# Designing a minibinder against a DUF1902 protein

The target is a DUF1902 domain-containing protein from Gammaproteobacteria, and the sequence used here may be a single domain of it. Its binding site spans a helix rich in acidic residues and the strands beside it.

Target sequence: MQIPTEVASSVGQPRLASVSEPRHRALTVQLTLEPQRPRSRKPHQARTVIEAHCLKPFEMEQQNNGDYHIEVPATSDEQLDEMMDDLIDETHRIASDKACWVETLITDPATGQAWD

The starting design is a 94-residue minibinder: QDLVRIKIYFSRRRAGRRERHVLEQTARVPDFEADPLAVVERVIDQLEDEIRERLREAAGGEAEERVVRVKLRVLVLVDGRWEVYRVTRTLPLQ

The predicted pose of the binder on its target:
Amino acid sequence: MQIPTEVASSVGQPRLASVSEPRHRALTVQLTLEPQRPRSRKPHQARTVIEAHCLKPFEMEQQNNGDYHIEVPATSDEQLDEMMDDLIDETHRIASDKACWVETLITDPATGQAWD
Amino acid sequence: QDLVRIKIYFSRRRAGRRERHVLEQTARVPDFEADPLAVVERVIDQLEDEIRERLREAAGGEAEERVVRVKLRVLVLVDGRWEVYRVTRTLPLQ
């Protein structure tokens, strides 16, 4: 849950940025899936797998409009970027396994930052 | 040295919307595990003309941009699993 706070020793200076505690970033995921063939049920199957493997580990909650809310524990903006790029990559991998096209847009509604 | 299936998803933004494309191909990818990104870059180089043609066609005669920034995800089927590589290219759209 928490990262221990450790003070790193440095000559003649306070150590103010040694360890950051993880912050849960509240993000919105918009997931569009389309089959390569009309009337296929593959997008539903791909969505189910994406929910289970990619989103539920981040305390997924589906909103009324069909978008997802997730909570992502990241210690830095750089870590968050990597985690979101990896999540999006995985949605592409799953969609490809199911012969689907996917668009994944992740936004931070507090800042307007986005990943795709 | 085996032939593998490759998917290239590529996209750009146009008029506030994400324009999406895909190409599929079978390619020989020797030494993929030794330097996967180098192989991926070579595949993109080989397909650059087709990528540019697809982007021009989607633009439908709109000639607003001379250079376009394209985000690519290259998927390679290795040992029954898709591996994903991210690449960004700046391409002349002429």
């Amino acid at each position: 849950m928490q990262i221990p706070t450790e003070v790193a020793s440095s000559v003649g200076q306070p150590r103010l940025a040694s360890v950051s505690e993880p912050r849960h970033r509240a993000l919105t995921v918009q997931l569009t899936l389309e089959p390569q063939r009309p009337r296929s049920r593959k997008p539903h199957q791909a969505r189910t797998v994406i929910e289970a493997h990619c989103l539920k580990p981040f305390e997924m909650e589906q909103q009324n409009n069909g978008d997802y809310h997730i909570e992502v524990p990241a210690t830095s903006d750089e870590q968050l970027d990597e985690m979101m790029d990896d999540l999006i990559d995985e949605t592409h991998r799953i969609a490809s396994d199911k012969a689907c096209w996917v668009e994944t847009l992740i936004t931070d509604p507090a800042t307007g930052q986005a990943w795709d | 040295q085996d032939l593998v299936r490759i998917k290239i998803y590529f996209s750009r933004r146009r008029a506030g919307r994400r324009e999406r494309h895909v190409l599929e191909q079978t390619a020989r990818v020797p030494d993929f595990e030794a330097d996967p990104l180098a192989v991926v870059e070579r595949v993109i180089d080989q397909l650059e003309d087709e990528i540019r043609e697809r982007l021009r066609e989607a633009a439908g005669g709109e000639a607003e941009e001379r250079v376009v920034r394209v985000k690519l995800r290259v998927l390679v089927l290795v040992d029954g699993r898709w591996e994903v590589y991210r690449v960004t290219r700046t391409l002349p759209l002429q």

None of these binders has been made or tested, so every structure and outcome below is a computed prediction. Each candidate is compared with the parent sequence, the best design up to that point. Residues belong to the binder unless labelled as the target's.

## The loop at position 22 and strand 5

Q: What does the loop replacement V22->P do?

A: It is predicted to be beneficial and joins the parent sequence. V22 rests against target W101, whereas the proline lies against target E103 in a shifted pose. S11 gains a hydrogen bond to target D116 and R18 reaches target A114, while Y9 leaves target W101. Proline restricts the backbone, which may hold the loop in a shape that suits these new contacts.

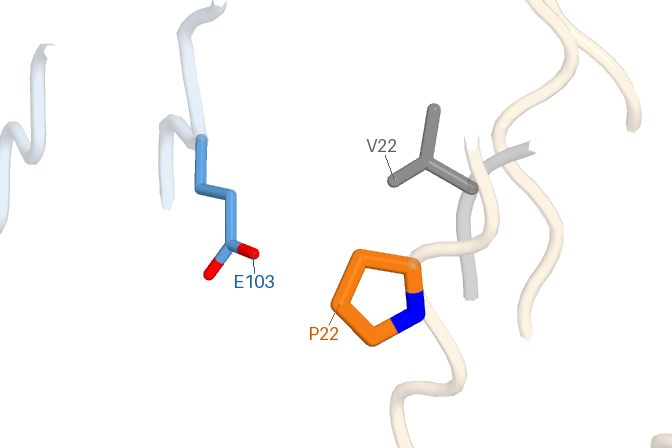
V22->P near target E103, with the old binder overlaid on the new pose; in all close-ups the old side chain is gray, the new one orange and the target's residues blue. Here and below, any dashes link polar atoms that lie close in one sampled model; some don't hold up in repeat predictions, and the text doesn't count them.

Q: How does P22->M fare with V84->I in strand 5?

A: The pair is predicted to be strongly deleterious. In the parent, P22 touches target E103 and V84 sits against target D89 and R93, but the candidate has no reliable binding pose. Methionine may loosen the loop, or isoleucine may crowd the target helix.

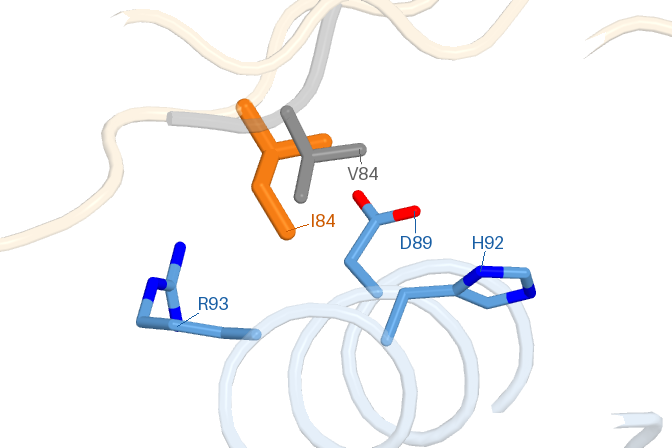
V84->I beside target D89, H92 and R93.

## Strand 4 and the target's aspartates

Q: What happens with K71->F and R73->H, both in strand 4?

A: The prediction is strongly deleterious. K71 forms a salt bridge with target D85 and a hydrogen bond to the backbone of target D116. R73 pairs with target D85 and D89, bonds to the backbone of target D85 and D116, and lies along target I88 and H92. With phenylalanine and a mostly uncharged histidine, no dependable complex emerges, plausibly because the aspartates lose their positive partners.

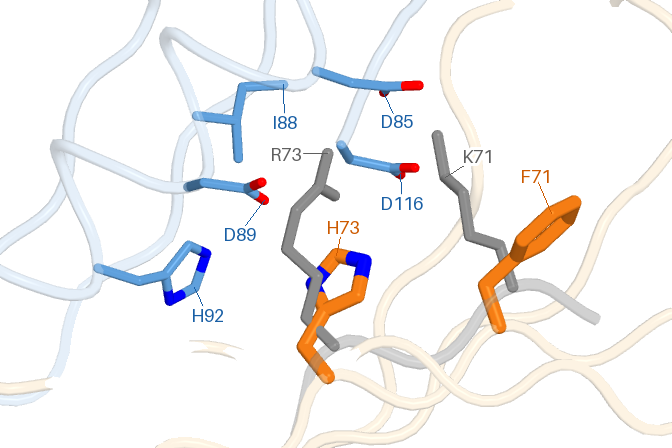
K71->F and R73->H, overlaid on the parent pose near target D85, D89 and D116.

Q: And K71->M alone?

A: This too is predicted to be strongly deleterious, leaving the binder without a convincing pose. Methionine is long and flexible like lysine, but it can neither pair with target D85 nor donate a hydrogen bond to the backbone of target D116. That points to the charged amino group as the feature that matters.

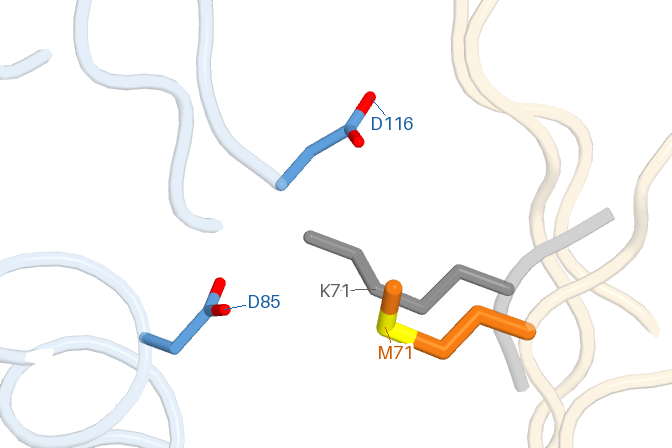
K71->M, overlaid on the parent pose near target D85 and D116.

Q: What about R18->Y in strand 2 together with R73->F?

A: This candidate is predicted to be deleterious. Y18 rests on target E103 and D116, giving up the arginine's salt bridge to D116 and its contact with target A114. F73 keeps only the packing against target H92. The pose shifts, and although Y9 and R20 gain contacts, K71 loses its salt bridge to target D85. Aromatic rings appear to compensate poorly for charge on this acidic surface.

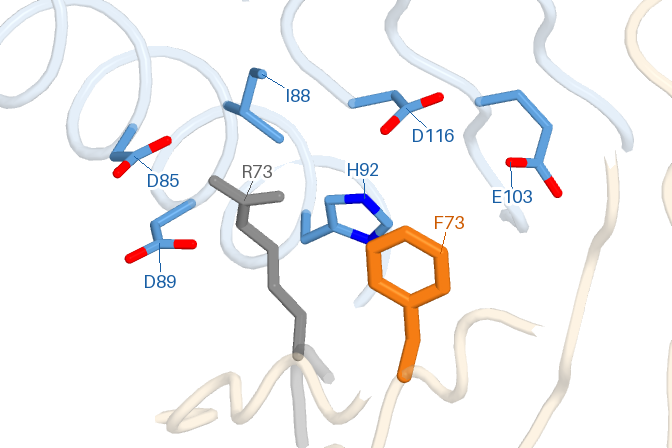
R73->F among target D85, I88, D89, H92 and D116.

## The sheet facing the target helix

Q: How does Y9->L in strand 1 compare with the parent?

A: It is predicted to be deleterious. Y9 lies against target H92 and E103 and hydrogen bonds to the backbone of target V102. Leucine retains only the H92 contact, and R18 also lets go of target A114. The shorter side chain, with no hydroxyl, probably cannot span the target's helix and neighboring strand.

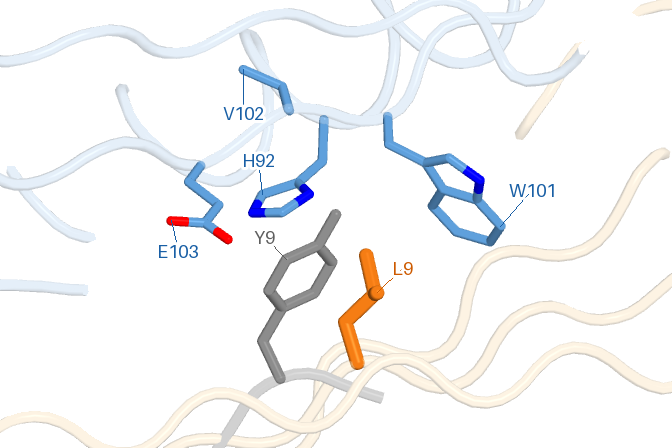
Y9->L beside target H92, W101, V102 and E103.

Q: What comes of combining K71->L with R86->A in strand 5?

A: The combination is predicted to be strongly deleterious, and the binder cannot be placed with confidence. Leucine removes the lysine's links to target D85 and D116, while alanine removes the salt bridges from R86 to target E82, D86 and D89. Since losing K71 alone is already so costly, this says little about R86 itself.

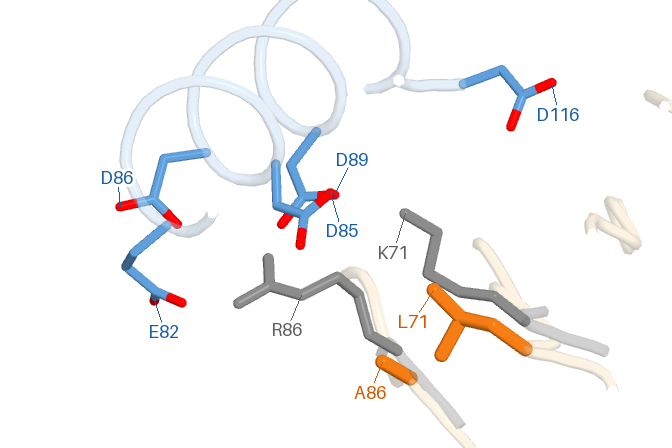
K71->L and R86->A, overlaid on the parent pose near target E82, D85, D86, D89 and D116.

Q: What is the effect of P22->K with R86->Y?

A: A strongly deleterious effect is predicted, with no trustworthy pose. Lysine replaces the rigid proline next to target E103, and tyrosine cannot reproduce the arginine's salt bridges to target E82, D86 and D89. The net charge is unchanged, which suggests that placement of charge, loop shape or both matter more than the total.

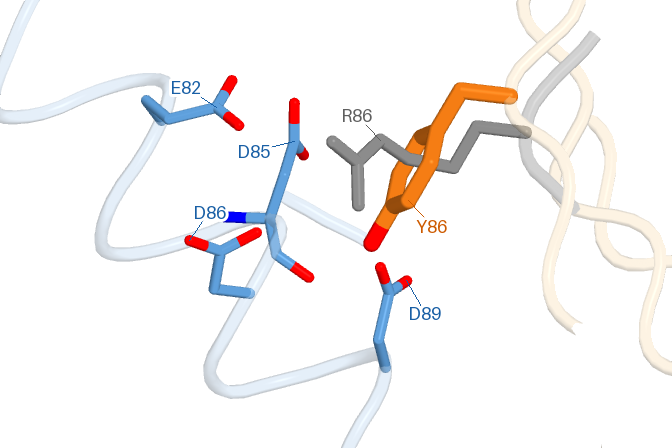
R86->Y, overlaid on the parent pose near target E82, D85, D86 and D89.

Q: How do S11->K, in a loop, and L75->N, in strand 4, work together?

A: They are predicted to be strongly deleterious, and no clear docking arrangement remains. The parent's small S11 hydrogen bonds to target D116, and L75 covers target H92. Lysine may be too long for that spot despite its attractive charge, or polar asparagine may be a poor substitute for leucine's hydrophobic surface.

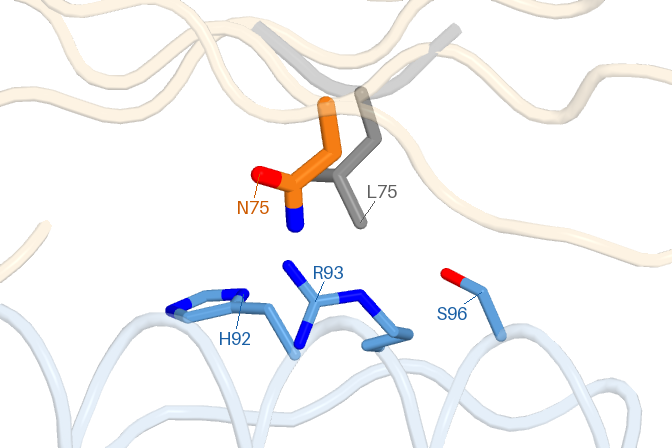
L75->N, overlaid on the parent pose near target H92, R93 and S96.

## Strand 3 and the neighboring sheet

Q: What follows from E24->Q in strand 3 and D79->R in a loop?

A: The pair is predicted to be beneficial, and both replacements are carried forward. Q24 touches target W101 as the glutamate does, and position 79 has no lasting target contact in either form. As the pose shifts, Y9 and P22 settle against target W101 and R18 pairs with target E103, while Y9 loses target V102 and R18 loses target A114. Both replacements make the binder more positive, which may suit the acidic site.

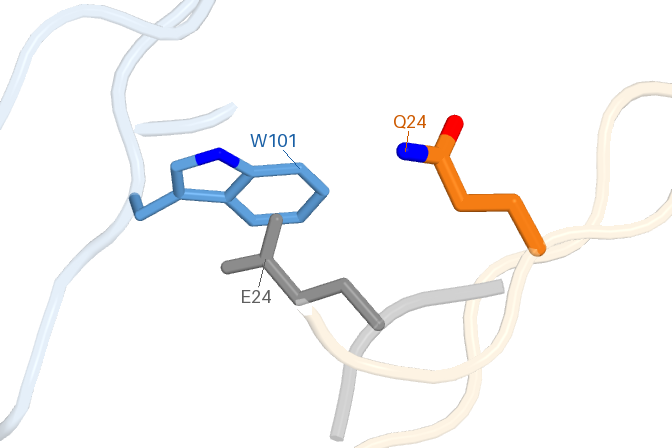
E24->Q beside target W101, with the old binder overlaid on the new pose.

Q: What does P22->K do alongside V84->S?

A: This candidate is predicted to be strongly deleterious and yields no credible pose. It gives up the proline now stacked against target W101 and the valine nestled against target D89 and R93. Losing either compact, nonpolar contact could be responsible.

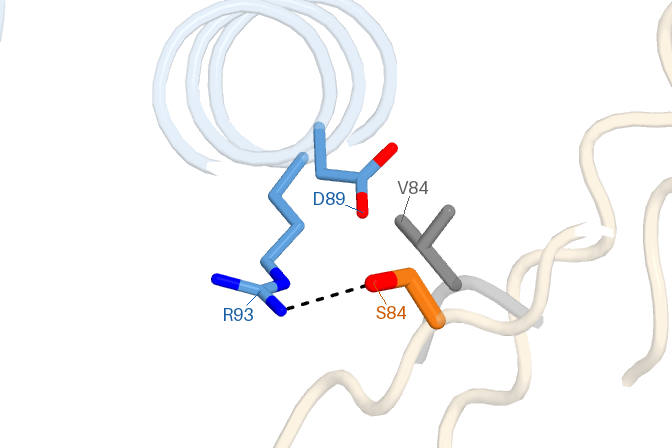
V84->S beside target D89 and R93.

Q: What about L23->I and R28->P, both in strand 3?

A: Together they are predicted to be beneficial, and both enter the parent sequence. Neither position touches the target consistently, before or after, and R18 loses its salt bridge to target E103. The contacts do not explain the gain, though an effect on the binder's own fold is possible.

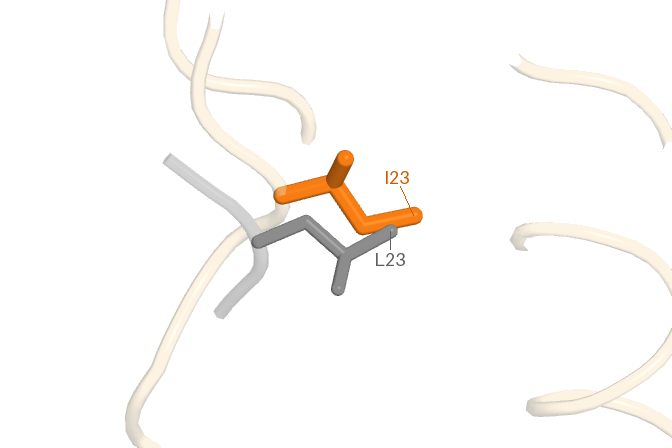
L23->I, with no target residue close enough to be drawn.

Q: How does the current parent respond to K71->I and R73->Y?

A: The response is predicted to be strongly deleterious, with no well-supported pose. Isoleucine cannot form the salt bridge that K71 makes with target D85. Tyrosine might cover target I88 and H92 as R73 does, but it lacks the charge to pair with target D85 and D89.

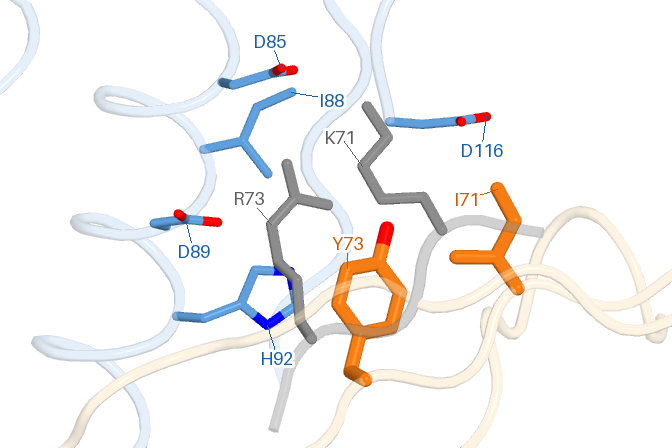
K71->I and R73->Y beside target D85, I88, D89, H92 and D116.

## The loops and their flanking structure

Q: What is the result of K7->N in strand 1 with the loop replacement R20->Q?

A: The result is predicted to be beneficial, and both are kept. K7 only grazes target Q36, and N7 only grazes target W101. R20 pairs with target E34 and contacts target W101, whereas Q20 just brushes target E103. Meanwhile, R73 gains a hydrogen bond to the backbone of target D85. Shorter side chains may let the sheet seat better, and evidently not every positive charge is needed.

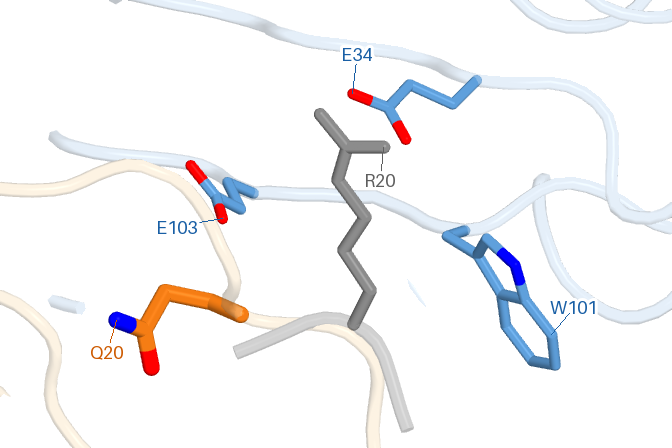
R20->Q near target E34, W101 and E103.

Q: What does R13->K do in the loop after strand 1?

A: It is predicted to be strongly deleterious. R13 hydrogen bonds to the backbone of target A114 and forms a salt bridge with target D116, which lysine hardly reaches. S11 also loses its bond to target D116, although W82 gains a backbone hydrogen bond with target R93. Because the charge is preserved, arginine's reach and its broad hydrogen-bonding guanidinium group are the likely difference.

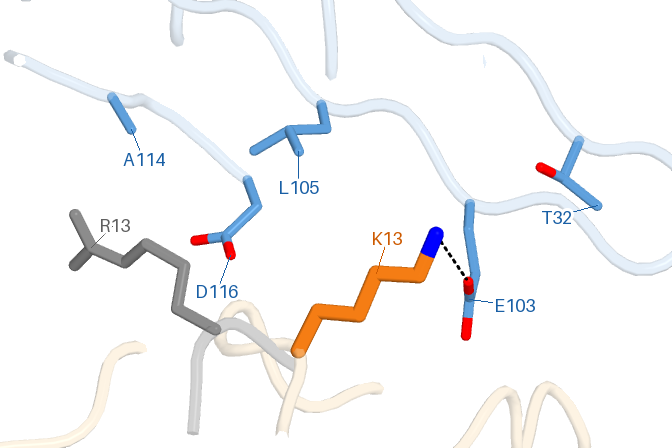
R13->K near target E103, A114 and D116.

Q: How does V29->L in the binder's first helix fare?

A: It is predicted to be neutral, so the parent stays as it is. Neither side chain makes persistent contact with the target, consistent with a modest hydrophobic swap having little effect.

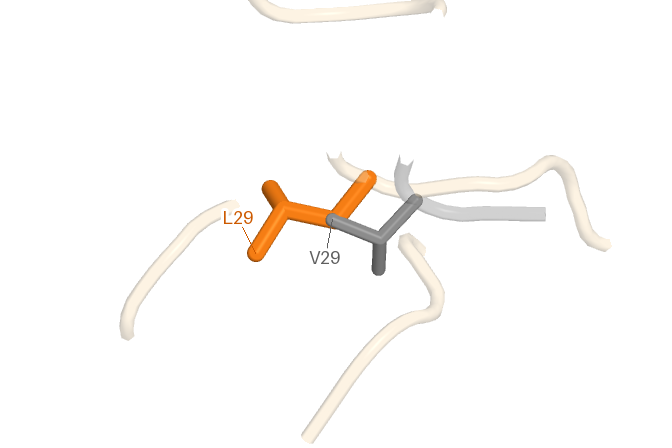
V29->L, with no target residue near enough to show.

Q: And the loop replacement E19->H?

A: The prediction is neutral, and the parent keeps E19. The glutamate has no stable target contact, while H19 makes a backbone hydrogen bond with target E103 and S11 gains packing against target D116. These additions bring no clear computed advantage.

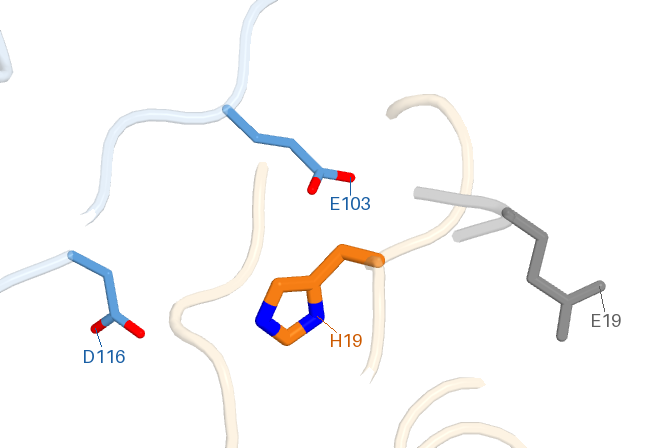
E19->H near target E103 and D116, with the old binder overlaid on the new pose.

Q: What happens when Y9->F is paired with L75->I?

A: The pair is predicted to be strongly deleterious, leaving no reliable pose. Y9 and L75 both press against target H92. One replacement removes a hydroxyl and the other moves a branch closer to the backbone, so the fit around this histidine may be exacting, although the two effects cannot be separated.

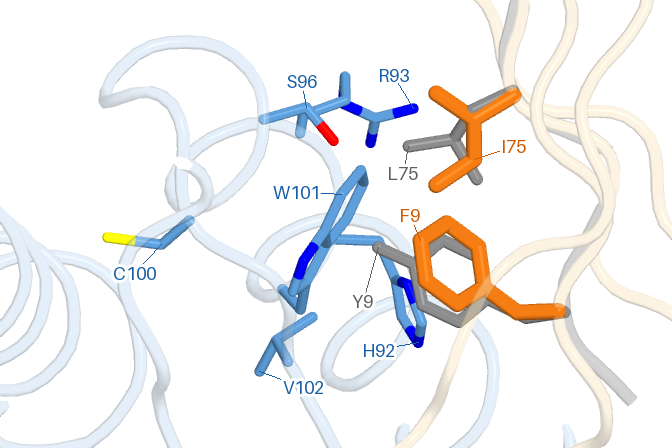
Y9->F and L75->I, overlaid on the parent pose near target H92, S96 and W101.

## What this target wants

The best design carries K7->N, R20->Q, V22->P, L23->I, E24->Q, R28->P and D79->R. It is predicted to be far better than the start, with a confidently modelled interface.

Final sequence: QDLVRINIYFSRRRAGRREQHPIQQTAPVPDFEADPLAVVERVIDQLEDEIRERLREAAGGEAEERVVRVKLRVLVLVRGRWEVYRVTRTLPLQ

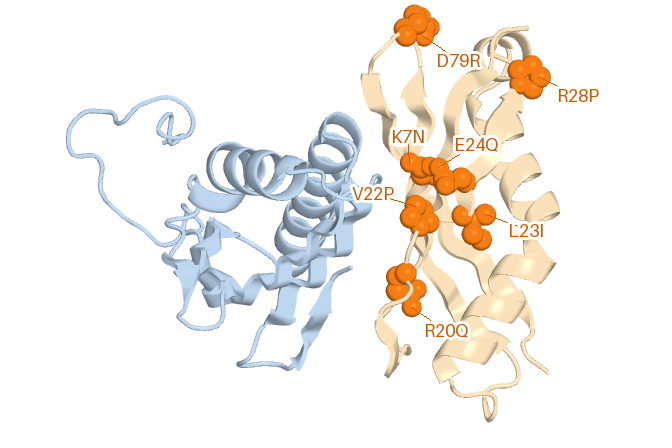
The final complex, with the target pale blue, the binder pale orange and side chains that differ from the start as orange spheres.

The predictions favor precisely placed positive groups. K71, R73 and R86 meet target D85, D86 and D89 along the helix, while R13 and the small, polar S11 hold target D116. The clearest evidence, from single replacements, is for lysine at 71 and arginine at 13.

They also favor close packing: Y9 and L75 against target H92, V84 against target D89 and R93, and a rigid P22 against target W101. Of these, only positions 9 and 22 are varied alone. W82 against target S96 and D97, R12 with target E103 and H21 with target E34 also contribute contacts, but are never varied.

The predictions argue against uncharged replacements in the basic cluster, shortening Y9, and assuming that similar side chains are interchangeable at the interface. Apart from P22, the computed gains come from paired replacements at the edge of the site or away from it, which leave the central side chains intact.